# Reshaping a nanobody against a Nostocales short-chain dehydrogenase

The starting design is a 126-residue nanobody that lies across two helices and a strand of a short-chain dehydrogenase from Nostocales. All structures and binding outcomes here come from computation, and none has been measured.

Target sequence, possibly one domain of the enzyme: MNSQKVAIITAASRSIGAGCARELAAQGYKVSLLARSKSILELALELSGIATQGSITNFRDLQQLVETTLANFGRIDAVVNSFGDPPRPDLLSISDEMWIENFEMLFLSVVRIARLVTEPMRH

Starting nanobody: QVQLQESGGGLVQAGGSLRLSCAASGSISSNNAYGWYRQAPGKEREFVAGITSDGGTVYADSVKGRFTISRDNAKNTVYLQMNSLKPEDTAVYYCAVSQYAVGPNGRLIGLGYKYWGQGTQVTVSS

Numbering is sequential along each chain, with no antibody scheme applied. CDR3 runs alongside the target strand, with binder Leu108 and Gly110 making backbone hydrogen bonds to target Gln53 and Ala51. Binder Ala33, Tyr37, Phe47 and Tyr113 surround target Leu45 on the neighbouring helix. Further along it, binder Tyr100 rests on target Leu41, and binder Asp54 forms a salt bridge with target Lys38.

## Tyr100Asp and Gly112Tyr

Introducing Tyr100Asp and Gly112Tyr is predicted to lower binding sharply. The mutant cannot be placed reliably, so any explanation is inference. Aspartate would put a charge against hydrophobic target Leu41, while tyrosine may not fit where glycine skims target Gly49 and Ile50. The starting design remains the running best.

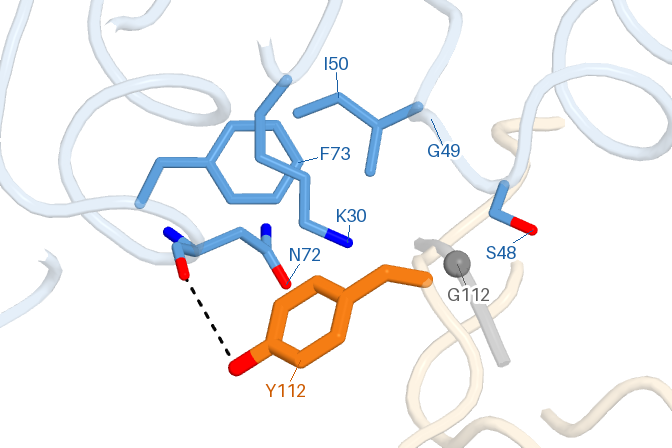
Gly112Tyr near target Gly49, Ile50 and Asn72, with the old residue in gray, the new in orange and the target in blue. The close-ups each come from a single predicted structure, whose polar contacts are dashed; the text counts only contacts that most of the models share.

## Ile51Thr and Thr52Pro

The computed outcome for Ile51Thr and Thr52Pro, against the running best, is a loss. In CDR2, proline settles against target Glu42, but position 51 gives up its light touch on target Leu45. Binder Ala33 and Phe47 also leave that leucine, and binder Tyr113 loses its hydrogen bond to it, suggesting that the pair disturbs the surrounding surface.

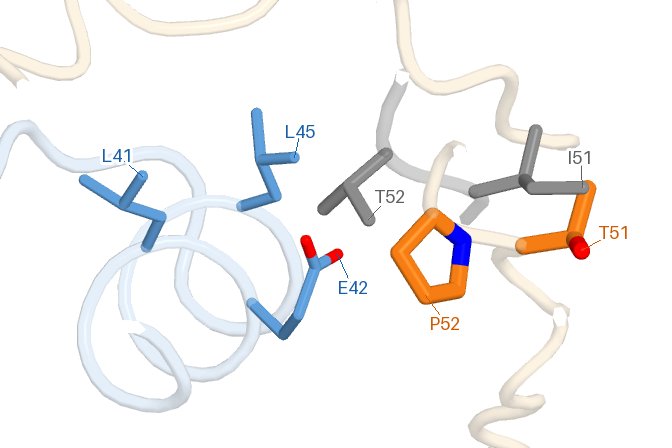
Ile51Thr and Thr52Pro beside target Leu41, Glu42 and Leu45.

## Gly110Tyr and Gly112Lys

Gly110Tyr with Gly112Lys is a predicted setback. The tyrosine keeps the backbone bond to target Ala51 and spreads over target Leu41, Ala44, Leu45, Gly49 and Ile50, while the lysine bonds to the backbone of target Asn72. However, binder Tyr113 loses its hydrogen bond to target Leu45. The added bulk may be accommodated at a neighbour's expense.

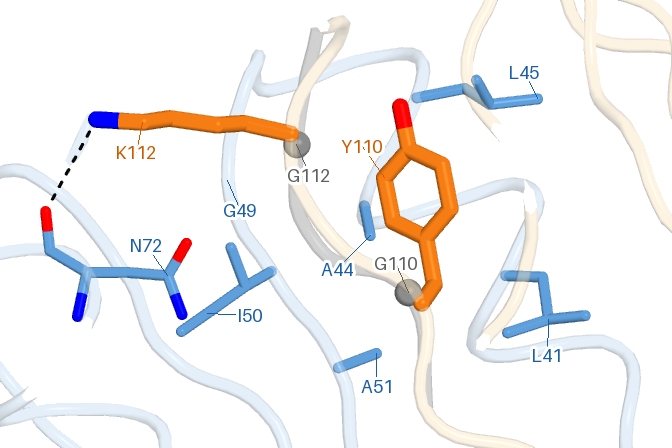
Gly110Tyr and Gly112Lys with target Leu41, Leu45, Ala51 and Asn72.

## Tyr100Arg and Tyr113Arg

The modelled outcome of Tyr100Arg and Tyr113Arg is a large loss of binding. No trustworthy arrangement of the complex emerges. The tyrosines cover target Leu41 and Leu45, and charged arginines are probably poor partners for that greasy patch, although the two swaps cannot be judged separately.

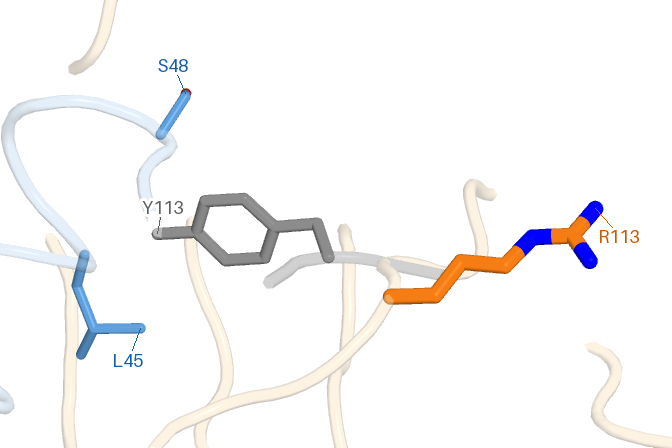
Tyr113Arg, laid onto the earlier design's pose, near target Leu45 and Ser48.

## Gly103Arg and Gly110Leu

With Gly103Arg and Gly110Leu, predicted binding improves. Binder Gly103 has no lasting partner, whereas arginine forms a salt bridge with target Asp61, bonds to the backbone of target Gln53 and leans on target Gln64. Leucine preserves the strand pairing with target Ala51 and adds hydrophobic contact with target Leu41, Ala44 and Leu45. Either swap could account for the gain, and both are carried forward.

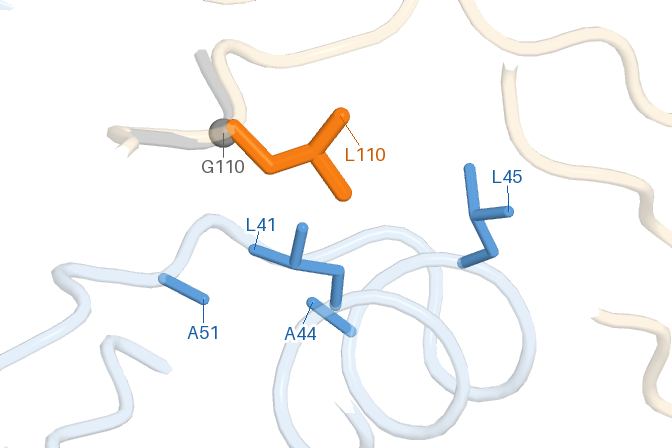
Gly110Leu among target Leu41, Ala44, Leu45 and Ala51.

## Arg103Lys and Leu111Asp

Introducing Arg103Lys and Leu111Asp is expected to lower binding. Lysine retains the links to target Asp61 and Gln53 but loses the contact with target Gln64, and binder Tyr113 slips off target Ser48. Aspartate, like the leucine before it, only grazes target Ile50 and Asn72. The cost could lie in losing arginine's broad, flat end or in placing a charge near that isoleucine.

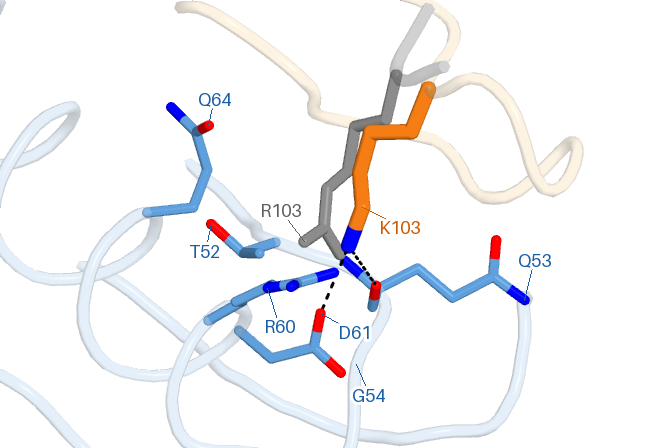
Arg103Lys with target Gln53, Asp61 and Gln64.

## Ala33Gly and Arg107Asn

Compared with the running best, Ala33Gly and Arg107Asn give a computed gain. Glycine in CDR1 gives up alanine's contact with target Leu45. Asparagine stays against target Gln53 and bonds to its backbone, but lacks the salt bridge that arginine makes to target Asp61 in the running best. Binder Thr52 closes in on target Leu41 and Glu42, while other contacts lapse, including the bond from binder Tyr37 to target Ser48. This mixed exchange does not readily explain the gain. Both swaps are kept.

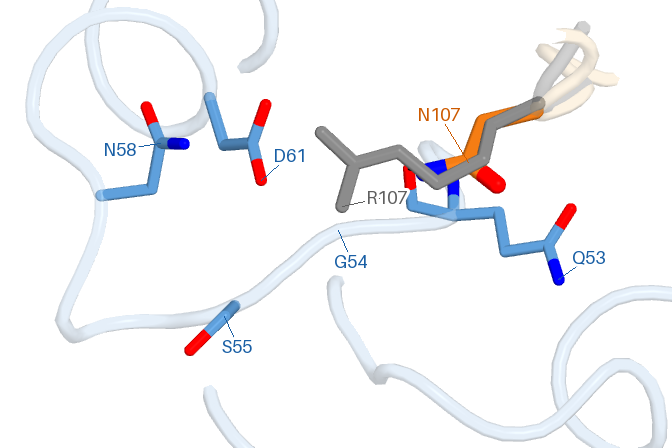
Arg107Asn near target Gln53, Gly54 and Asp61.

## Ser98Ala and Tyr100Ile

Ser98Ala with Tyr100Ile is a predicted improvement. Alanine brushes target Leu45 much as serine does, and isoleucine takes over the contact with target Leu41. Both swaps remove a hydroxyl, which plausibly suits these leucines. Elsewhere, binder Leu108 gains contact with target Lys38, binder Thr52 loosens, and binder Asp54 comes near the similarly charged target Glu42. This mutant becomes the running best.

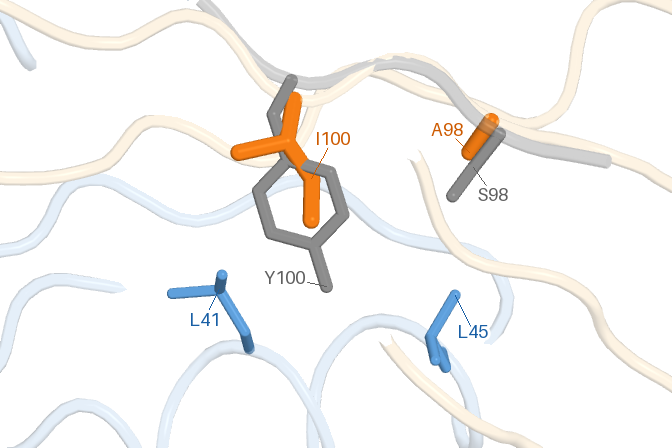
Ser98Ala and Tyr100Ile facing target Leu41 and Leu45.

## Asn105Ser and Tyr113Trp

The outcome of Asn105Ser and Tyr113Trp is no real change in predicted binding. Binder position 105 now has no stable contact with either side chain. Tryptophan reproduces tyrosine's role, covering target Leu45 and Ser48 and donating a hydrogen bond to the leucine's backbone, though binder Tyr37 loses its own bond there. Neither swap is kept.

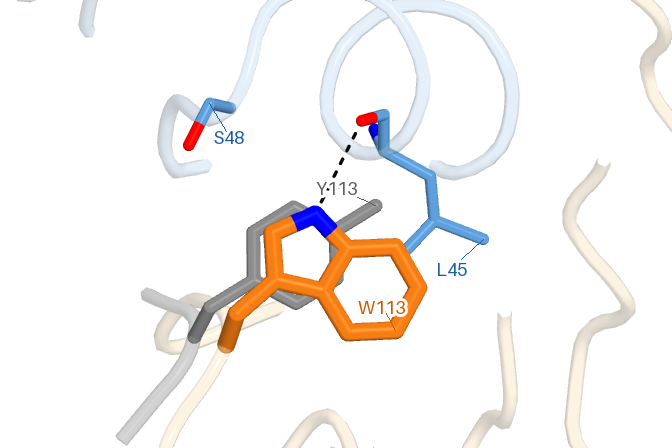
Tyr113Trp beside target Leu45 and Ser48.

## Ala98Gly and Tyr113Leu

With Ala98Gly and Tyr113Leu, modelled binding weakens greatly. The complex is too uncertain for its contacts to be read. Leucine's side chain cannot hydrogen-bond to the backbone of target Leu45, and glycine may loosen the base of CDR3, but either swap or their combination could be responsible.

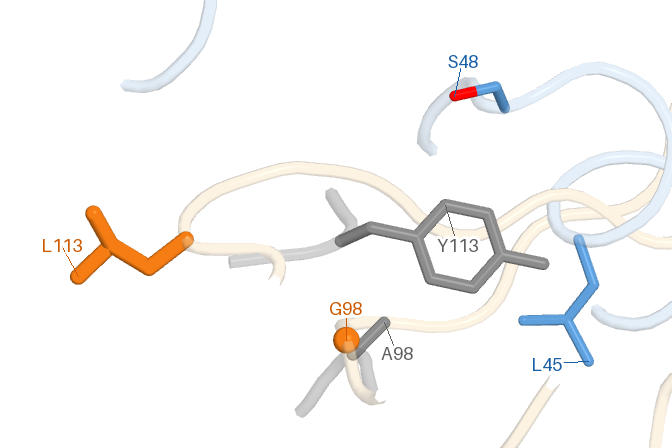
Ala98Gly and Tyr113Leu, laid onto the earlier design's pose, with target Leu45 and Ser48.

## Gly56Ile and Tyr113Lys

Introducing Gly56Ile and Tyr113Lys is predicted to lower binding severely. Isoleucine gains contact with target Glu42, but the lysine abandons target Leu45 and Ser48, bonding through its own backbone to target Asn72 instead. Binder Leu110 also comes off target Leu41. Uncovering the target's leucines is a plausible cause.

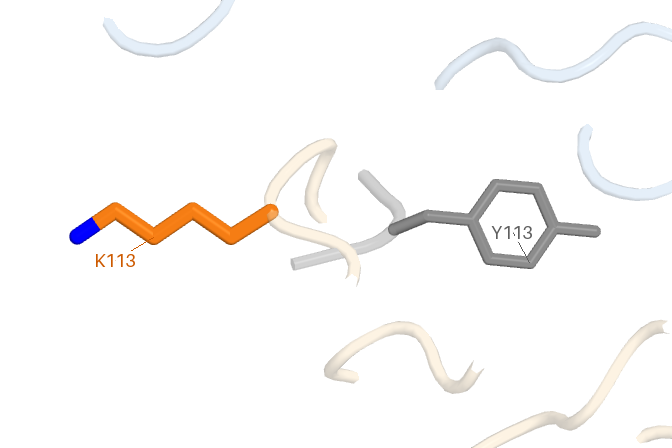
Tyr113Lys, with the old binder laid onto the new pose and no target residue close enough to draw.

## Asn107Gln and Leu111Tyr

Against the running best, the computed result for Asn107Gln and Leu111Tyr is a wash. Glutamine sits on target Gln53 as asparagine does. Tyrosine turns leucine's glancing contacts into a firmer one with target Thr68, apparently to little effect. The running best stands.

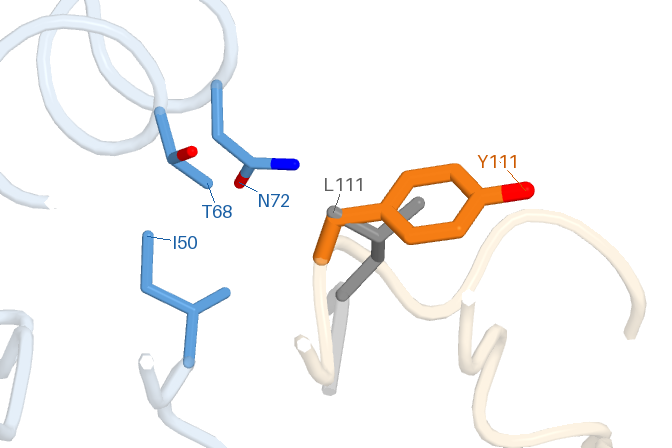
Leu111Tyr near target Ile50, Thr68 and Asn72.

## Gly56Ser and Leu110Phe

Gly56Ser with Leu110Phe is expected to be a setback. Serine meets target Glu42, and phenylalanine keeps leucine's contacts while extending over target Gly49, Ile50 and Ala51. Those contacts alone do not explain a loss. Tyrosine has the same footprint in an earlier losing mutant, so a ring may be too bulky here.

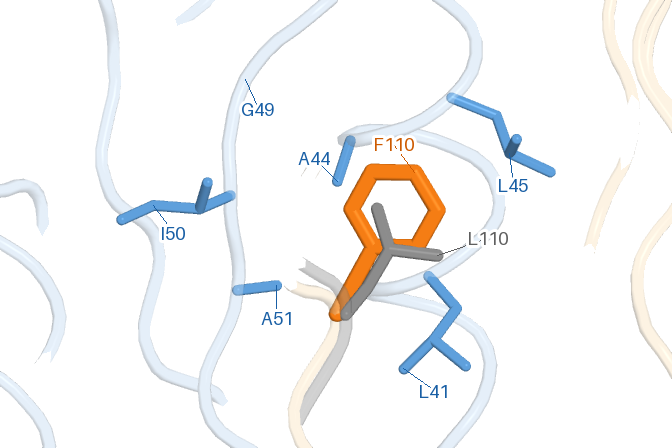
Leu110Phe among target Leu41, Ala44, Leu45, Gly49, Ile50 and Ala51.

## Leu110Val and Leu111Arg

The predicted outcome of Leu110Val and Leu111Arg is a loss of binding. Valine holds the strand pairing but no longer reaches target Leu45, and arginine merely skims target Ile50 and Asn72. Binder Ile100 and Leu108 lose contact with target Leu41 and Lys38, respectively. Valine may underfill the site, although the new charge could contribute.

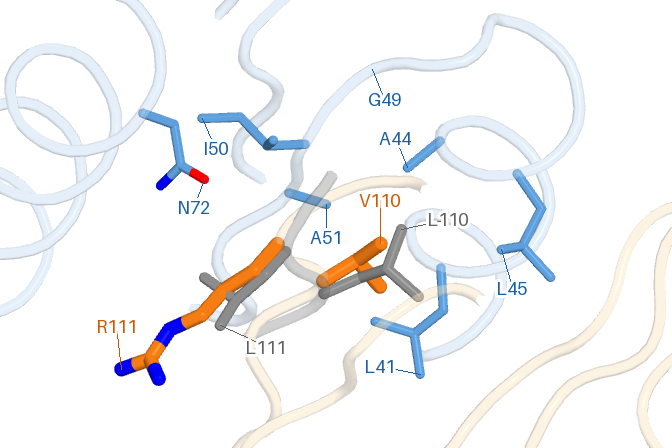
Leu110Val and Leu111Arg with target Leu41, Leu45, Ile50, Ala51 and Asn72.

## Thr57His and Asn107Tyr

With Thr57His and Asn107Tyr, computed binding holds steady. Histidine, like threonine, scarcely reaches target Glu42. Tyrosine stays on target Gln53 and extends to target Gly54. Both positions seem peripheral enough to tolerate a larger side chain, and the running best is unchanged.

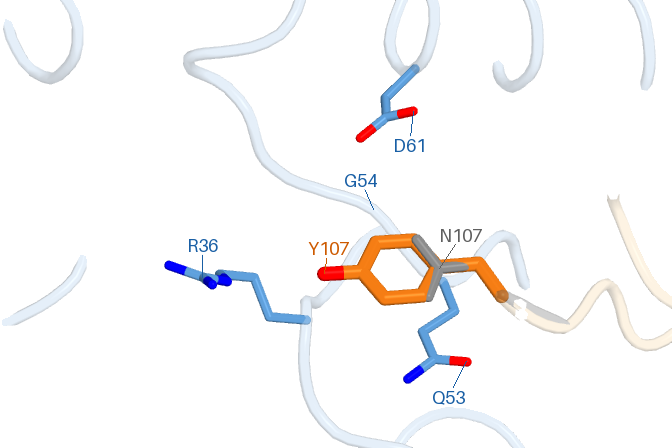
Asn107Tyr near target Arg36, Gln53, Gly54 and Asp61.

## Thr52Tyr and Leu111Phe

Introducing Thr52Tyr and Leu111Phe is predicted to lower binding sharply. Tyrosine lies against target Glu42 and Leu45, which threonine only brushes, and bonds to the glutamate's backbone. Phenylalanine meets target Thr68, with a backbone bond to target Asn72. These added contacts leave the loss unexplained. Since a ring at binder position 111 is tolerated in another mutant, suspicion falls more on crowding at position 52.

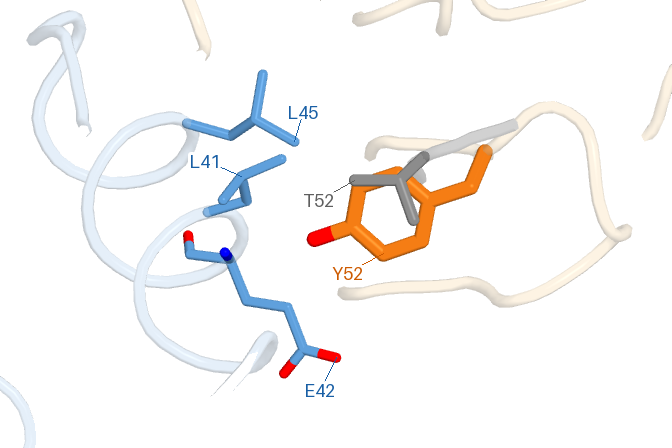
Thr52Tyr beside target Leu41, Glu42 and Leu45.

## Val58Asn and Tyr113Ile

Relative to the running best, Val58Asn with Tyr113Ile is modelled as a wash. Asparagine trades valine's contacts with target Glu42 and Glu46 for a hydrogen bond to the latter. Isoleucine keeps target Ser48 but loses target Leu45, as does binder Phe47, and the salt bridge to target Lys38 disappears. The new bond may compensate, though the contacts do not settle this. The mutant is not kept, but it suggests that a ring at binder position 113 is not essential.

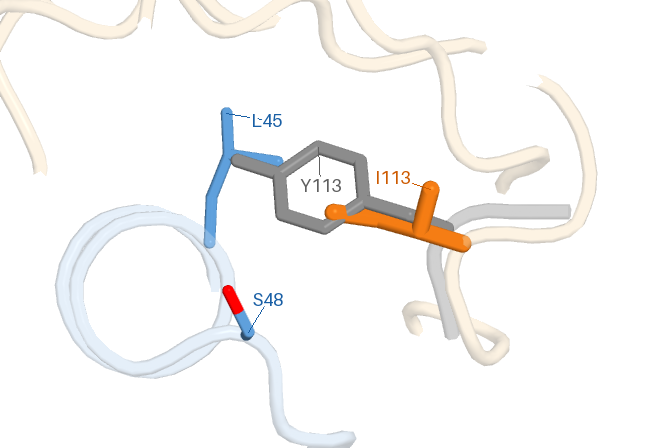
Tyr113Ile near target Leu45 and Ser48.

## The overall best design

The best design carries Ala33Gly, Ser98Ala, Tyr100Ile, Gly103Arg, Arg107Asn and Gly110Leu. Its predicted binding is far better than that of the start, and its interface is modelled with confidence.

Final sequence: QVQLQESGGGLVQAGGSLRLSCAASGSISSNNGYGWYRQAPGKEREFVAGITSDGGTVYADSVKGRFTISRDNAKNTVYLQMNSLKPEDTAVYYCAVAQIAVRPNGNLILLGYKYWGQGTQVTVSS

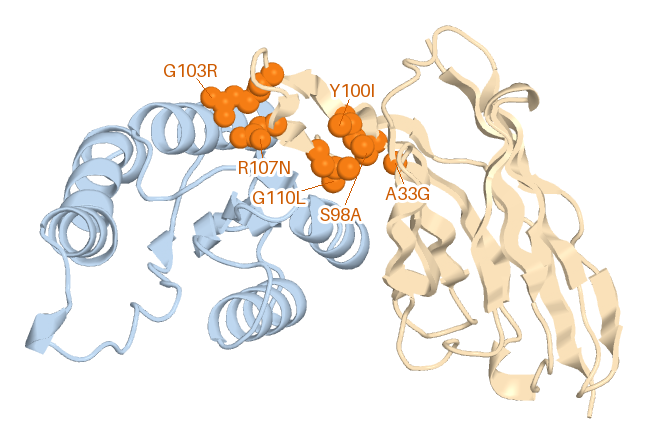
The whole final complex, with the target in pale blue, the binder in pale orange and side chains that differ from the start as orange spheres.

## What this target wants from a binder

The predictions favor a CDR3 that pairs with the target strand while covering the adjacent hydrophobic helix face. Binder positions 108 and 110 supply the backbone bonds to target Gln53 and Ala51. Medium-sized aliphatic side chains, namely binder Ile100, Leu108 and Leu110, suit target Leu41. Binder Tyr37, Phe47 and Tyr113 join Leu110 around target Leu45, with tryptophan an acceptable substitute at 113. At the edges, the favored design pairs binder Arg103 with target Asp61 and binder Asp54 with target Lys38, while binder position 107 accepts several neutral side chains.

Because every mutant carries two swaps, preferences at single positions remain inferences. On the binder, the predictions disfavor charge at 100, 111 or 113, rings or the shorter valine at 110, proline or tyrosine at 52, and large side chains at 112. They favor a close fit over added bulk, since several mutants gain contacts and still fare worse.